# Reading a nanobody interface on a cytidyltransferase-like protein

The target was a cytidyltransferase-like domain-containing protein from Nitrososphaerota: MVVVFTGGVFDIIHPGHIYTLSSAKNLGDVLVVTVATDKTVKKMKGHAPINDEAKRVELVAALRIVDLALLGSETDMLEVVERVRPDVIALGYDQKHDIDELTLGASSRGLHIKVVRFDTPMPGIKSSKIIKDTKAVEEF

The starting binder was a 115-residue nanobody: EVQLVESGGGLVQTGDSLRLSCAASGSISSIATMAWFRQAPGKQRELVARVSSGGLTRYADFAKVRFTISRDTAKQTVYLQMSSLRPEDTAVYYCAVTQPGSLYWGQGTQVTVSS

The two are predicted to dock like this:
Amino acid sequence: MVVVFTGGVFDIIHPGHIYTLSSAKNLGDVLVVTVATDKTVKKMKGHAPINDEAKRVELVAALRIVDLALLGSETDMLEVVERVRPDVIALGYDQKHDIDELTLGASSRGLHIKVVRFDTPMPGIKSSKIIKDTKAVEEF
Amino acid sequence: EVQLVESGGGLVQTGDSLRLSCAASGSISSIATMAWFRQAPGKQRELVARVSSGGLTRYADFAKVRFTISRDTAKQTVYLQMSSLRPEDTAVYYCAVTQPGSLYWGQGTQVTVSS
Repeated sequence: MVVVFTGGVFDIIHPGHIYTLSSAKNLGDVLVVTVATDKTVKKMKGHAPINDEAKRVELVAALRIVDLALLGSETDMLEVVERVRPDVIALGYDQKHDIDELTLGASSRGLHIKVVRFDTPMPGIKSSKIIKDTKAVEEF
Repeated sequence: EVQLVESGGGLVQTGDSLRLSCAASGSISSIATMAWFRQAPGKQRELVARVSSGGLTRYADFAKVRFTISRDTAKQTVYLQMSSLRPEDTAVYYCAVTQPGSLYWGQGTQVTVSS
């Protein structure tokens, strides 16, 4: 069983999120998505998100490609990773995490995790990918 | 920590019904989601159904008509009522619980459906 872990704010879900989540799902069997807490978002952005953390978790969980959604930690990603124990961490193209630091940090906690970063949120054939995933979003 | 114990699996015939139970030891979050997954030999583990703390359910396409997930919050227990079982439903069924920062898996219960 390959567990894929990814995270984000997911305040207003858009096709870029669907592309990234679909790409993450393709790396394994079970996709677990962590959603940033309201406190974390306020600290990062200086204002509250439009949808509170409970709503954002609920919306992410409603996507067909997401197997499990959970609220993240106020501290760092490795705290949640340590508890979830995934096989793969998937990073979006715009996430600034250092792959080597994540890999070494996970290793220091006894975890052997592959870290993958996607090249772009929407490659040159974006329209066909967005159309393919639109059905999962339409049922909100 | 939370431990999950599944029960209710067994050997049944095509067309039979089974009810799986999964009880959580220790306190789970009031916003926890409880779920069932299954894994057939040589296949990937797949979501069967999940239920949020607010009662919102989601089913895999193969489960929508024949299976019903429910939970008893007071007992911290999730159920999977399976009806009209087919040989294709043969798998180990796993309970899962998500809560803030955490994911727990049960040990699994075998369901075998003979023709």

The site centred on a target strand, Leu68 to Leu71, flanked by a helix bearing Glu58, Ala61 and Ala62, a loop bearing Arg64, and another helix bearing Arg83 and Val84. The binder's CDR3 loop lay along the strand, while CDR2 faced target Ala61 and Arg64. Numbering is sequential along each chain and follows no antibody scheme.

Nobody measured binding: every structure and outcome here was predicted by computer. Each round mutated the parent sequence, meaning the best binder up to that point, and was compared with it.

## CDR2 at the Glu58 helix and Arg64 loop

In round 1, when asparagine was put in place of Arg50 and alanine in place of Gly54, binding was predicted to strengthen. Arg50 had rested against target Ala61 and hydrogen-bonded to its backbone, whereas Asn50 bonded to the backbone of target Asp67. Ala54 just grazed target Glu58, and binder Arg58 stopped packing against target Arg64. Neither mutation could be credited alone, and both entered the parent sequence.

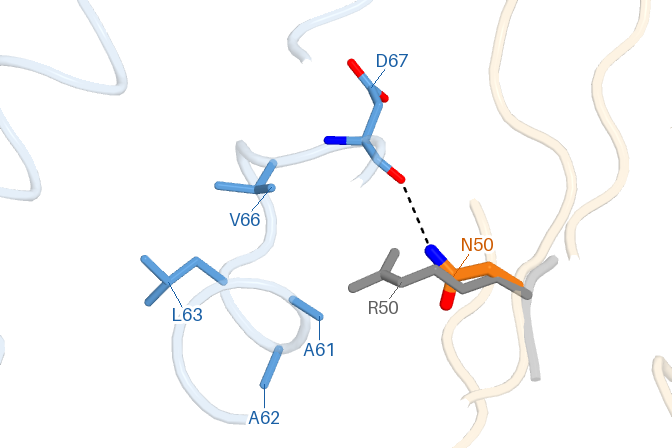
Asparagine (orange) in place of binder Arg50 (gray), with target residues including Ala61 and Asp67 in blue. The close-ups each come from a single predicted structure, whose polar contacts are dashed; only those that persist from model to model count as bonds in the text.

With lysine in place of Ser52, in round 2, recognition of the target was expected to deteriorate sharply. The serine had hydrogen-bonded to target Glu58, and the mutant could not be placed reliably. Lysine offered a complementary charge, but was probably too long for the space.

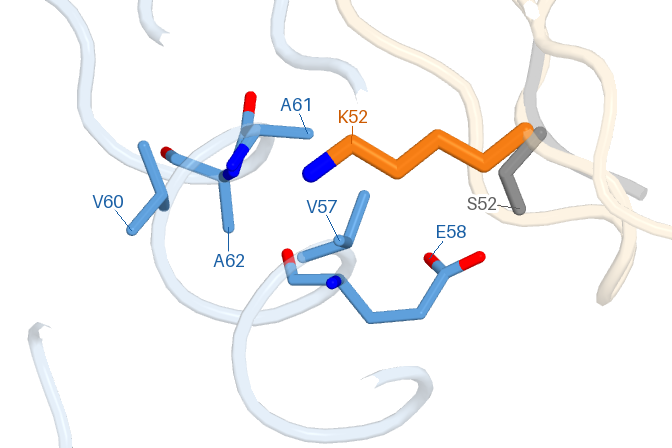
Lysine in place of Ser52, overlaid on the parent pose beside target Glu58 and Ala61.

Introducing proline in place of Arg58 and glycine in place of Ser102, in round 3, greatly decreased predicted affinity. Arg58 had hydrogen-bonded to the target backbone at Ala61, Leu63, Arg64, Val66 and Asp67, and Ser102 had leaned on target Arg83. No dependable complex emerged. Proline cannot donate hydrogen bonds, a plausible cause, although the glycine may have contributed.

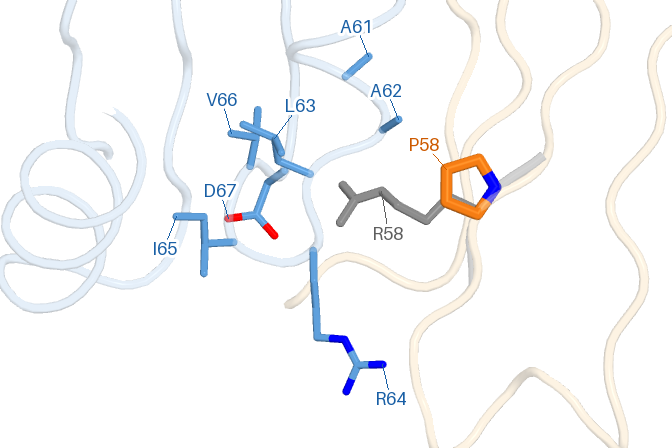
Proline in place of Arg58, overlaid on the parent pose beside target Ala61 to Asp67.

## CDR3 along the strand

For round 4, our model estimated that lysine in place of Thr98 severely diminished binding. The threonine had nestled against target Leu68 and Leu70 while hydrogen-bonding to the Ala69 backbone. The mutant's position was uncertain, but a long, charged side chain presumably suited those leucines poorly.

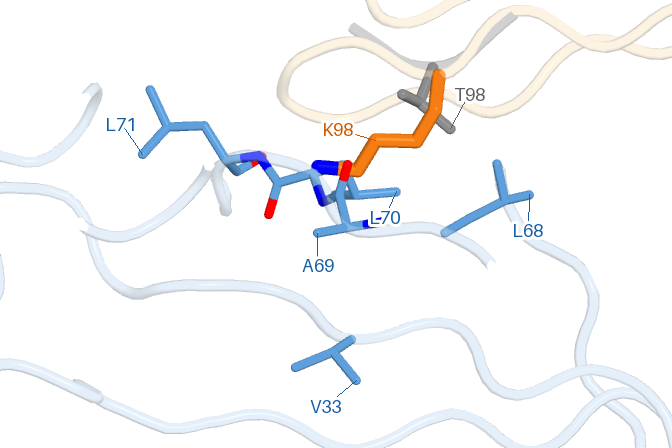
Lysine in place of Thr98, overlaid on the parent pose beside target Leu68, Ala69 and Leu70.

When round 5 put phenylalanine in place of Gly101, predicted binding remained about the same. The backbone hydrogen bond with target Leu71 survived, and the ring lay against target Leu71, Gly72, Ser73 and Val80. Binder Ser102 also gained a hydrogen bond to target Arg83. The contacts did not explain why these additions brought no benefit, and the parent sequence kept glycine.

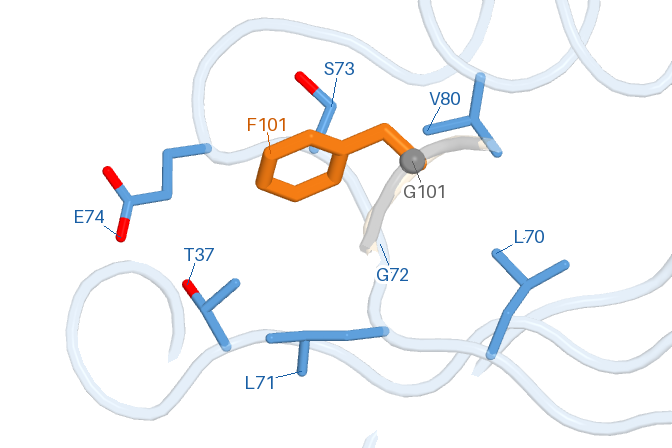
Phenylalanine in place of Gly101, with target Leu71, Gly72, Ser73 and Val80.

With asparagine in place of Ser53 and phenylalanine in place of Leu103, in round 6, recognition was expected to become far poorer. Ser53 had only brushed target Glu58, while Leu103 had fitted against target Leu68 and Val84. The ring may have crowded that hydrophobic patch, but two mutations and no trustworthy structure left the cause open.

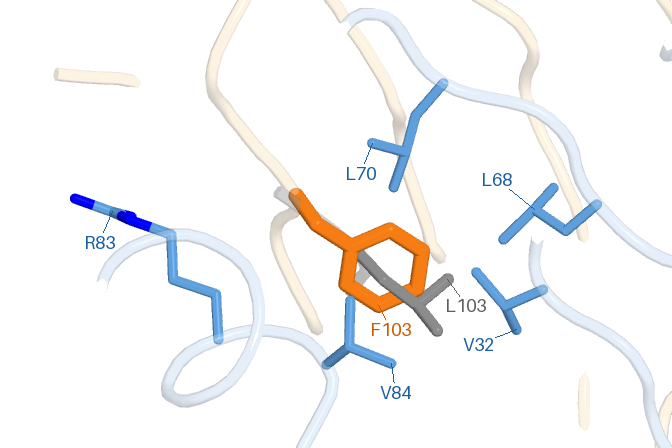
Phenylalanine in place of Leu103, with target Leu68, Leu70 and Val84.

## CDR2 and CDR3 across the helices and strand

Introducing lysine in place of Ser53, in round 7, decreased predicted affinity. The serine's faint contact with target Glu58 disappeared, and lysine found no lasting partner. A nearby acid thus did not guarantee a salt bridge, though so small a contact change hardly explained the decline.

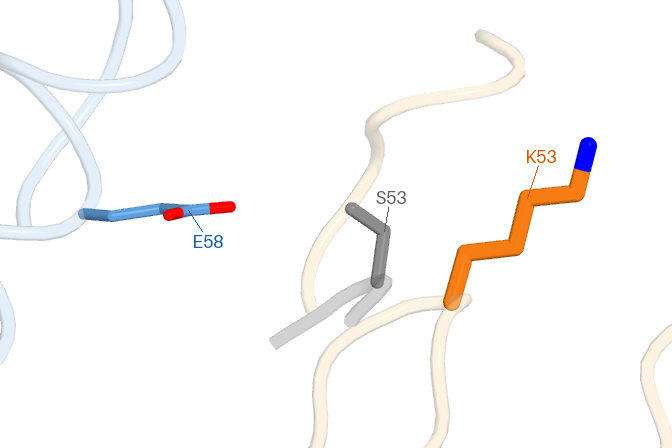
Lysine in place of Ser53, with target Glu58.

In round 8, the model estimated that glutamine in place of Ser52, with asparagine in place of Ser102, diminished binding. Gln52 pressed against target Glu58 and Ala61 but lacked the serine's hydrogen bond. Asn102 merely skimmed target Leu70 and Arg83, where serine had packed against the arginine. Either loss could have mattered.

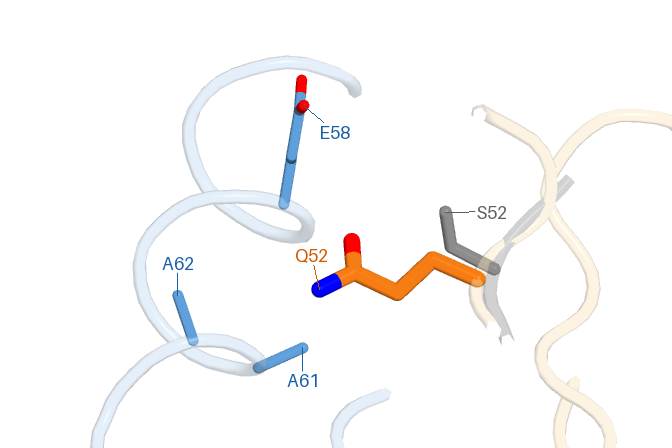
Glutamine in place of Ser52, with target Glu58, Ala61 and Ala62.

When round 9 put tryptophan in place of Arg58 and valine in place of Thr98, binding was predicted to weaken greatly, and no reliable arrangement was found. Tryptophan cannot reproduce arginine's fan of hydrogen bonds to the target backbone, and valine lacks the hydroxyl that probably bonded to target Ala69. Their effects could not be separated.

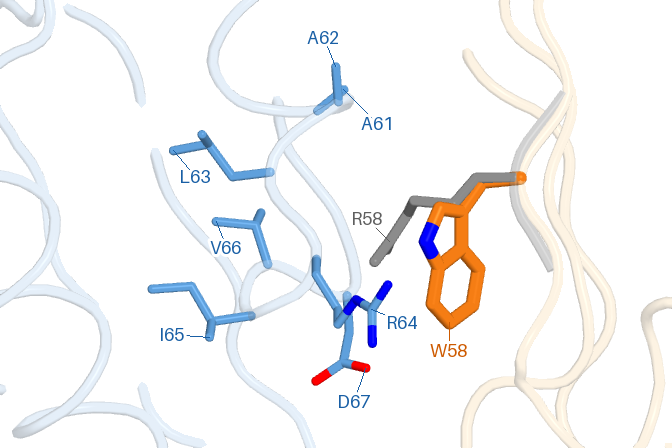
Tryptophan in place of Arg58, overlaid on the parent pose beside target Ala61 to Asp67.

## CDR1 and its neighbouring loops at the strand edge

With asparagine in place of Thr33, in round 10, recognition was expected to improve greatly. Threonine had made no consistent contact, whereas Asn33 hydrogen-bonded to the backbone of target Ala69, and binder Arg58 again packed against target Arg64. The amide's longer reach probably made the new bond possible. This mutation joined the parent sequence.

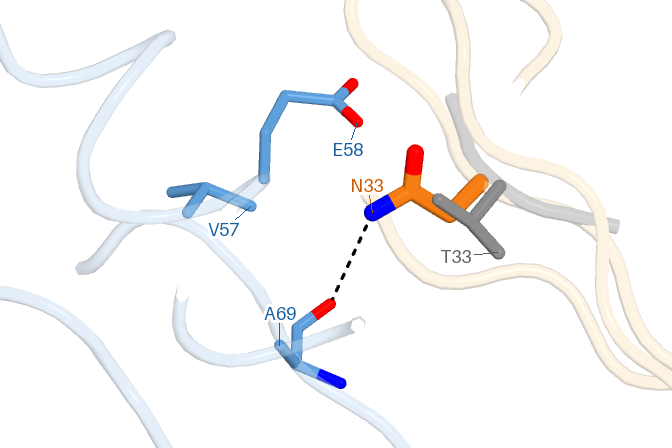
Asparagine in place of Thr33, with target Val57, Glu58 and Ala69.

Introducing histidine in place of Ser52 and phenylalanine in place of Pro100, in round 11, sharply decreased predicted affinity. Ser52 had bonded to target Glu58 and Pro100 had rested on target Leu71. The mutant had no well-defined placement, and either ring might have been too bulky.

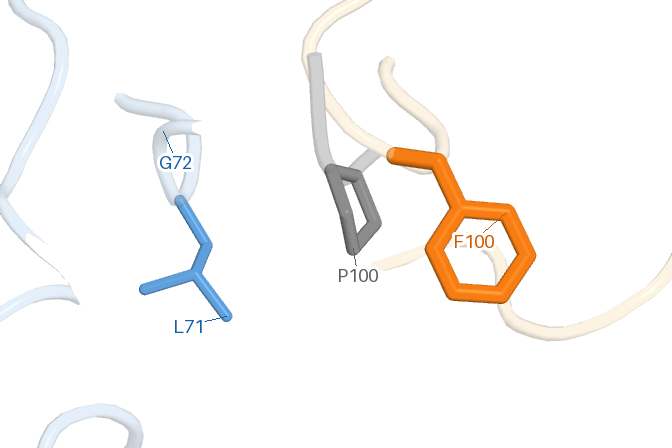
Phenylalanine in place of Pro100, overlaid on the parent pose beside target Leu71 and Gly72.

For round 12, our model estimated that lysine in place of Ile31 diminished binding. Packing against target Leu71 gave way to a salt bridge with target Glu53. Meanwhile, binder Asn33 and Asn50 lost their bonds to the target backbone, and Arg58 its packing against target Arg64. The salt bridge apparently did not repay those losses.

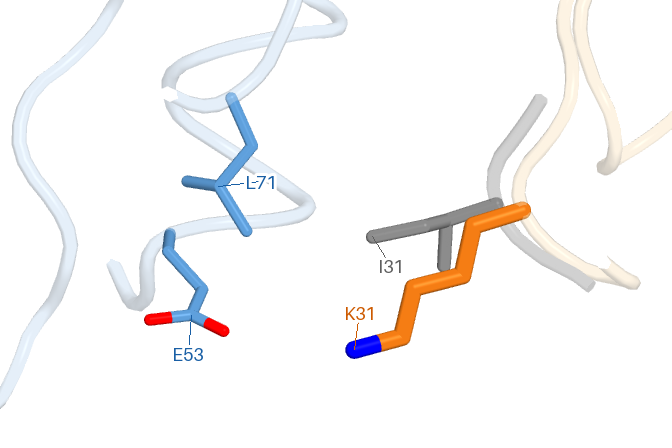
Lysine in place of Ile31, with target Glu53 and Leu71.

When round 13 put leucine in place of Ile31 and threonine in place of Ser52, binding was predicted to strengthen. Thr52 kept the hydrogen bond to target Glu58 and added packing against it, as binder Ala54 now also packed there. Leu31 made only light contact with target Leu71, and Asn50 lost its bond to target Asp67. A snugger fit around the glutamate may have outweighed these losses, though neither mutation was tested alone. Both were carried forward.

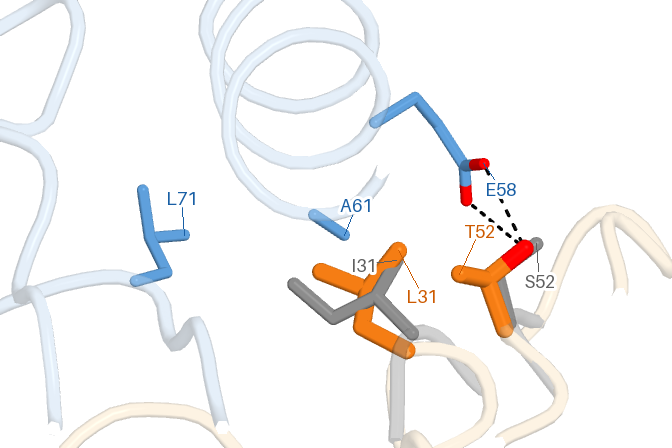
Threonine in place of Ser52 and leucine in place of Ile31, with target Glu58, Ala61 and Leu71.

## The CDR3 rim near Arg83

With glutamate in place of Tyr104, in round 14, recognition was expected to continue essentially unaltered. Neither side chain engaged the target steadily, which probably explained the tolerance. The parent sequence kept tyrosine.

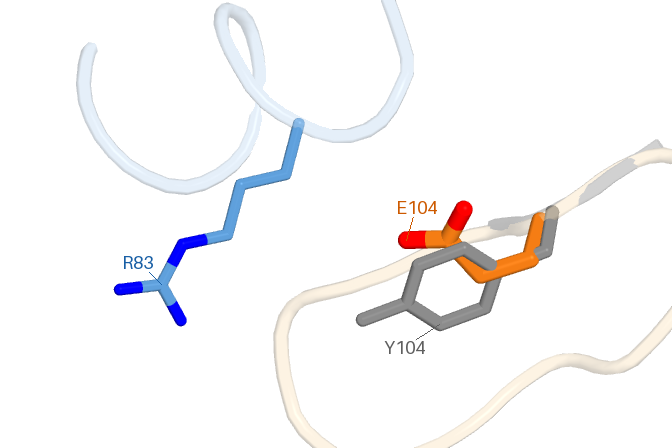
Glutamate in place of Tyr104, with target Arg83.

## The target backbone from Ala61 to Leu70

Introducing phenylalanine in place of Leu56 and methionine in place of Arg58, in round 15, greatly decreased predicted affinity. Phe56 lay on target Ala62, as leucine had. Met58 still touched target Arg64 but lost arginine's backbone bonds to target Ala61, Arg64 and Val66, and binder Ala54 no longer packed against target Glu58. The missing bonds were a likely but unproven cause.

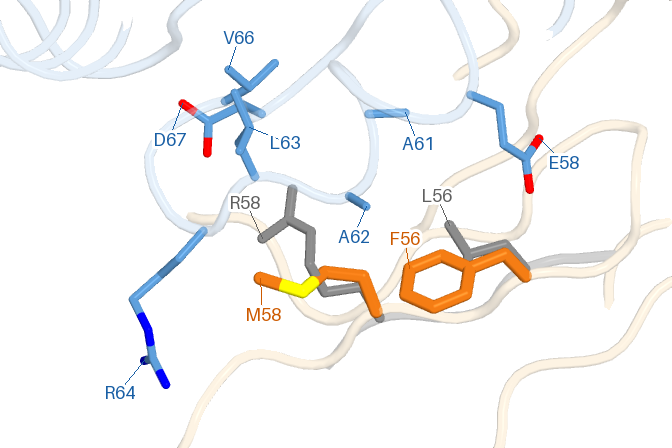
Methionine in place of Arg58 and phenylalanine in place of Leu56, with target Ala61, Ala62, Arg64 and Val66.

In round 16, the model estimated that serine in place of Thr98 severely diminished binding. Serine retained the contacts with target Leu68, Ala69 and Leu70, and binder Asn50 even regained its bond to target Asp67, so the contacts did not account for the drop. Perhaps threonine's methyl group filled space or steadied the loop.

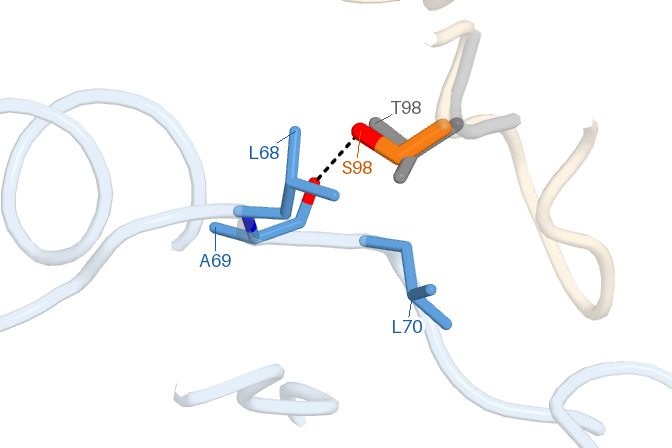
Serine in place of Thr98, with target Leu68, Ala69 and Leu70.

When round 17 put glycine in place of Ala54 and asparagine in place of Arg58, binding was predicted to weaken. Gly54 kept its backbone hydrogen bond to target Glu58 but lost the packing. Asn58 scarcely reached target Ala61 and Ala62, seemingly too short for arginine's bonds. Binder Leu56 also left target Ala62, although Asn50 bonded again to target Asp67.

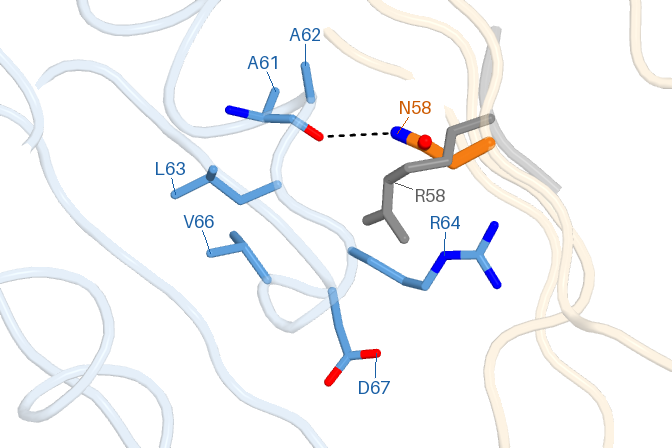
Asparagine in place of Arg58, with target Ala61, Ala62, Arg64 and Val66.

## The whole interface

The best design came from round 13 and was predicted to bind far better than the start. It carried Leu31, Asn33, Asn50, Thr52 and Ala54: EVQLVESGGGLVQTGDSLRLSCAASGSISSLANMAWFRQAPGKQRELVANVTSAGLTRYADFAKVRFTISRDTAKQTVYLQMSSLRPEDTAVYYCAVTQPGSLYWGQGTQVTVSS

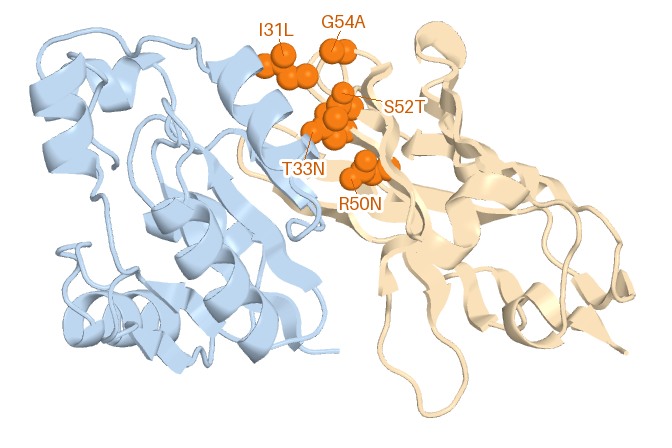
The final complex, with the target pale blue, the binder pale orange and side chains that differ from the start as orange spheres.

The predictions favored a binder that hydrogen-bonded to the target's exposed backbone. Asparagine at binder position 33, reaching target Ala69, gave the clearest single gain. Position 98 favored threonine, which combined a bond to that same residue with packing against the adjacent leucines. Position 58 appeared to need arginine's reach and multiple donors, although every replacement came with a second mutation.

Against target Glu58, the predictions favored compact residues: a hydroxyl-bearing side chain at binder position 52 and, less certainly, alanine at 54. Binder Phe37, Pro100, Leu103 and Trp105 supplied hydrophobic cover around target Leu68 and Leu71, while binder Asp61 formed a salt bridge with target Arg64. The framework residues among these were never varied.

The predictions argued against lysine at binder positions 31, 52, 53 and 98, bulky residues at 52, and even trimming Thr98 to serine. Extra contacts alone, as with phenylalanine at 101, did not ensure better predicted binding.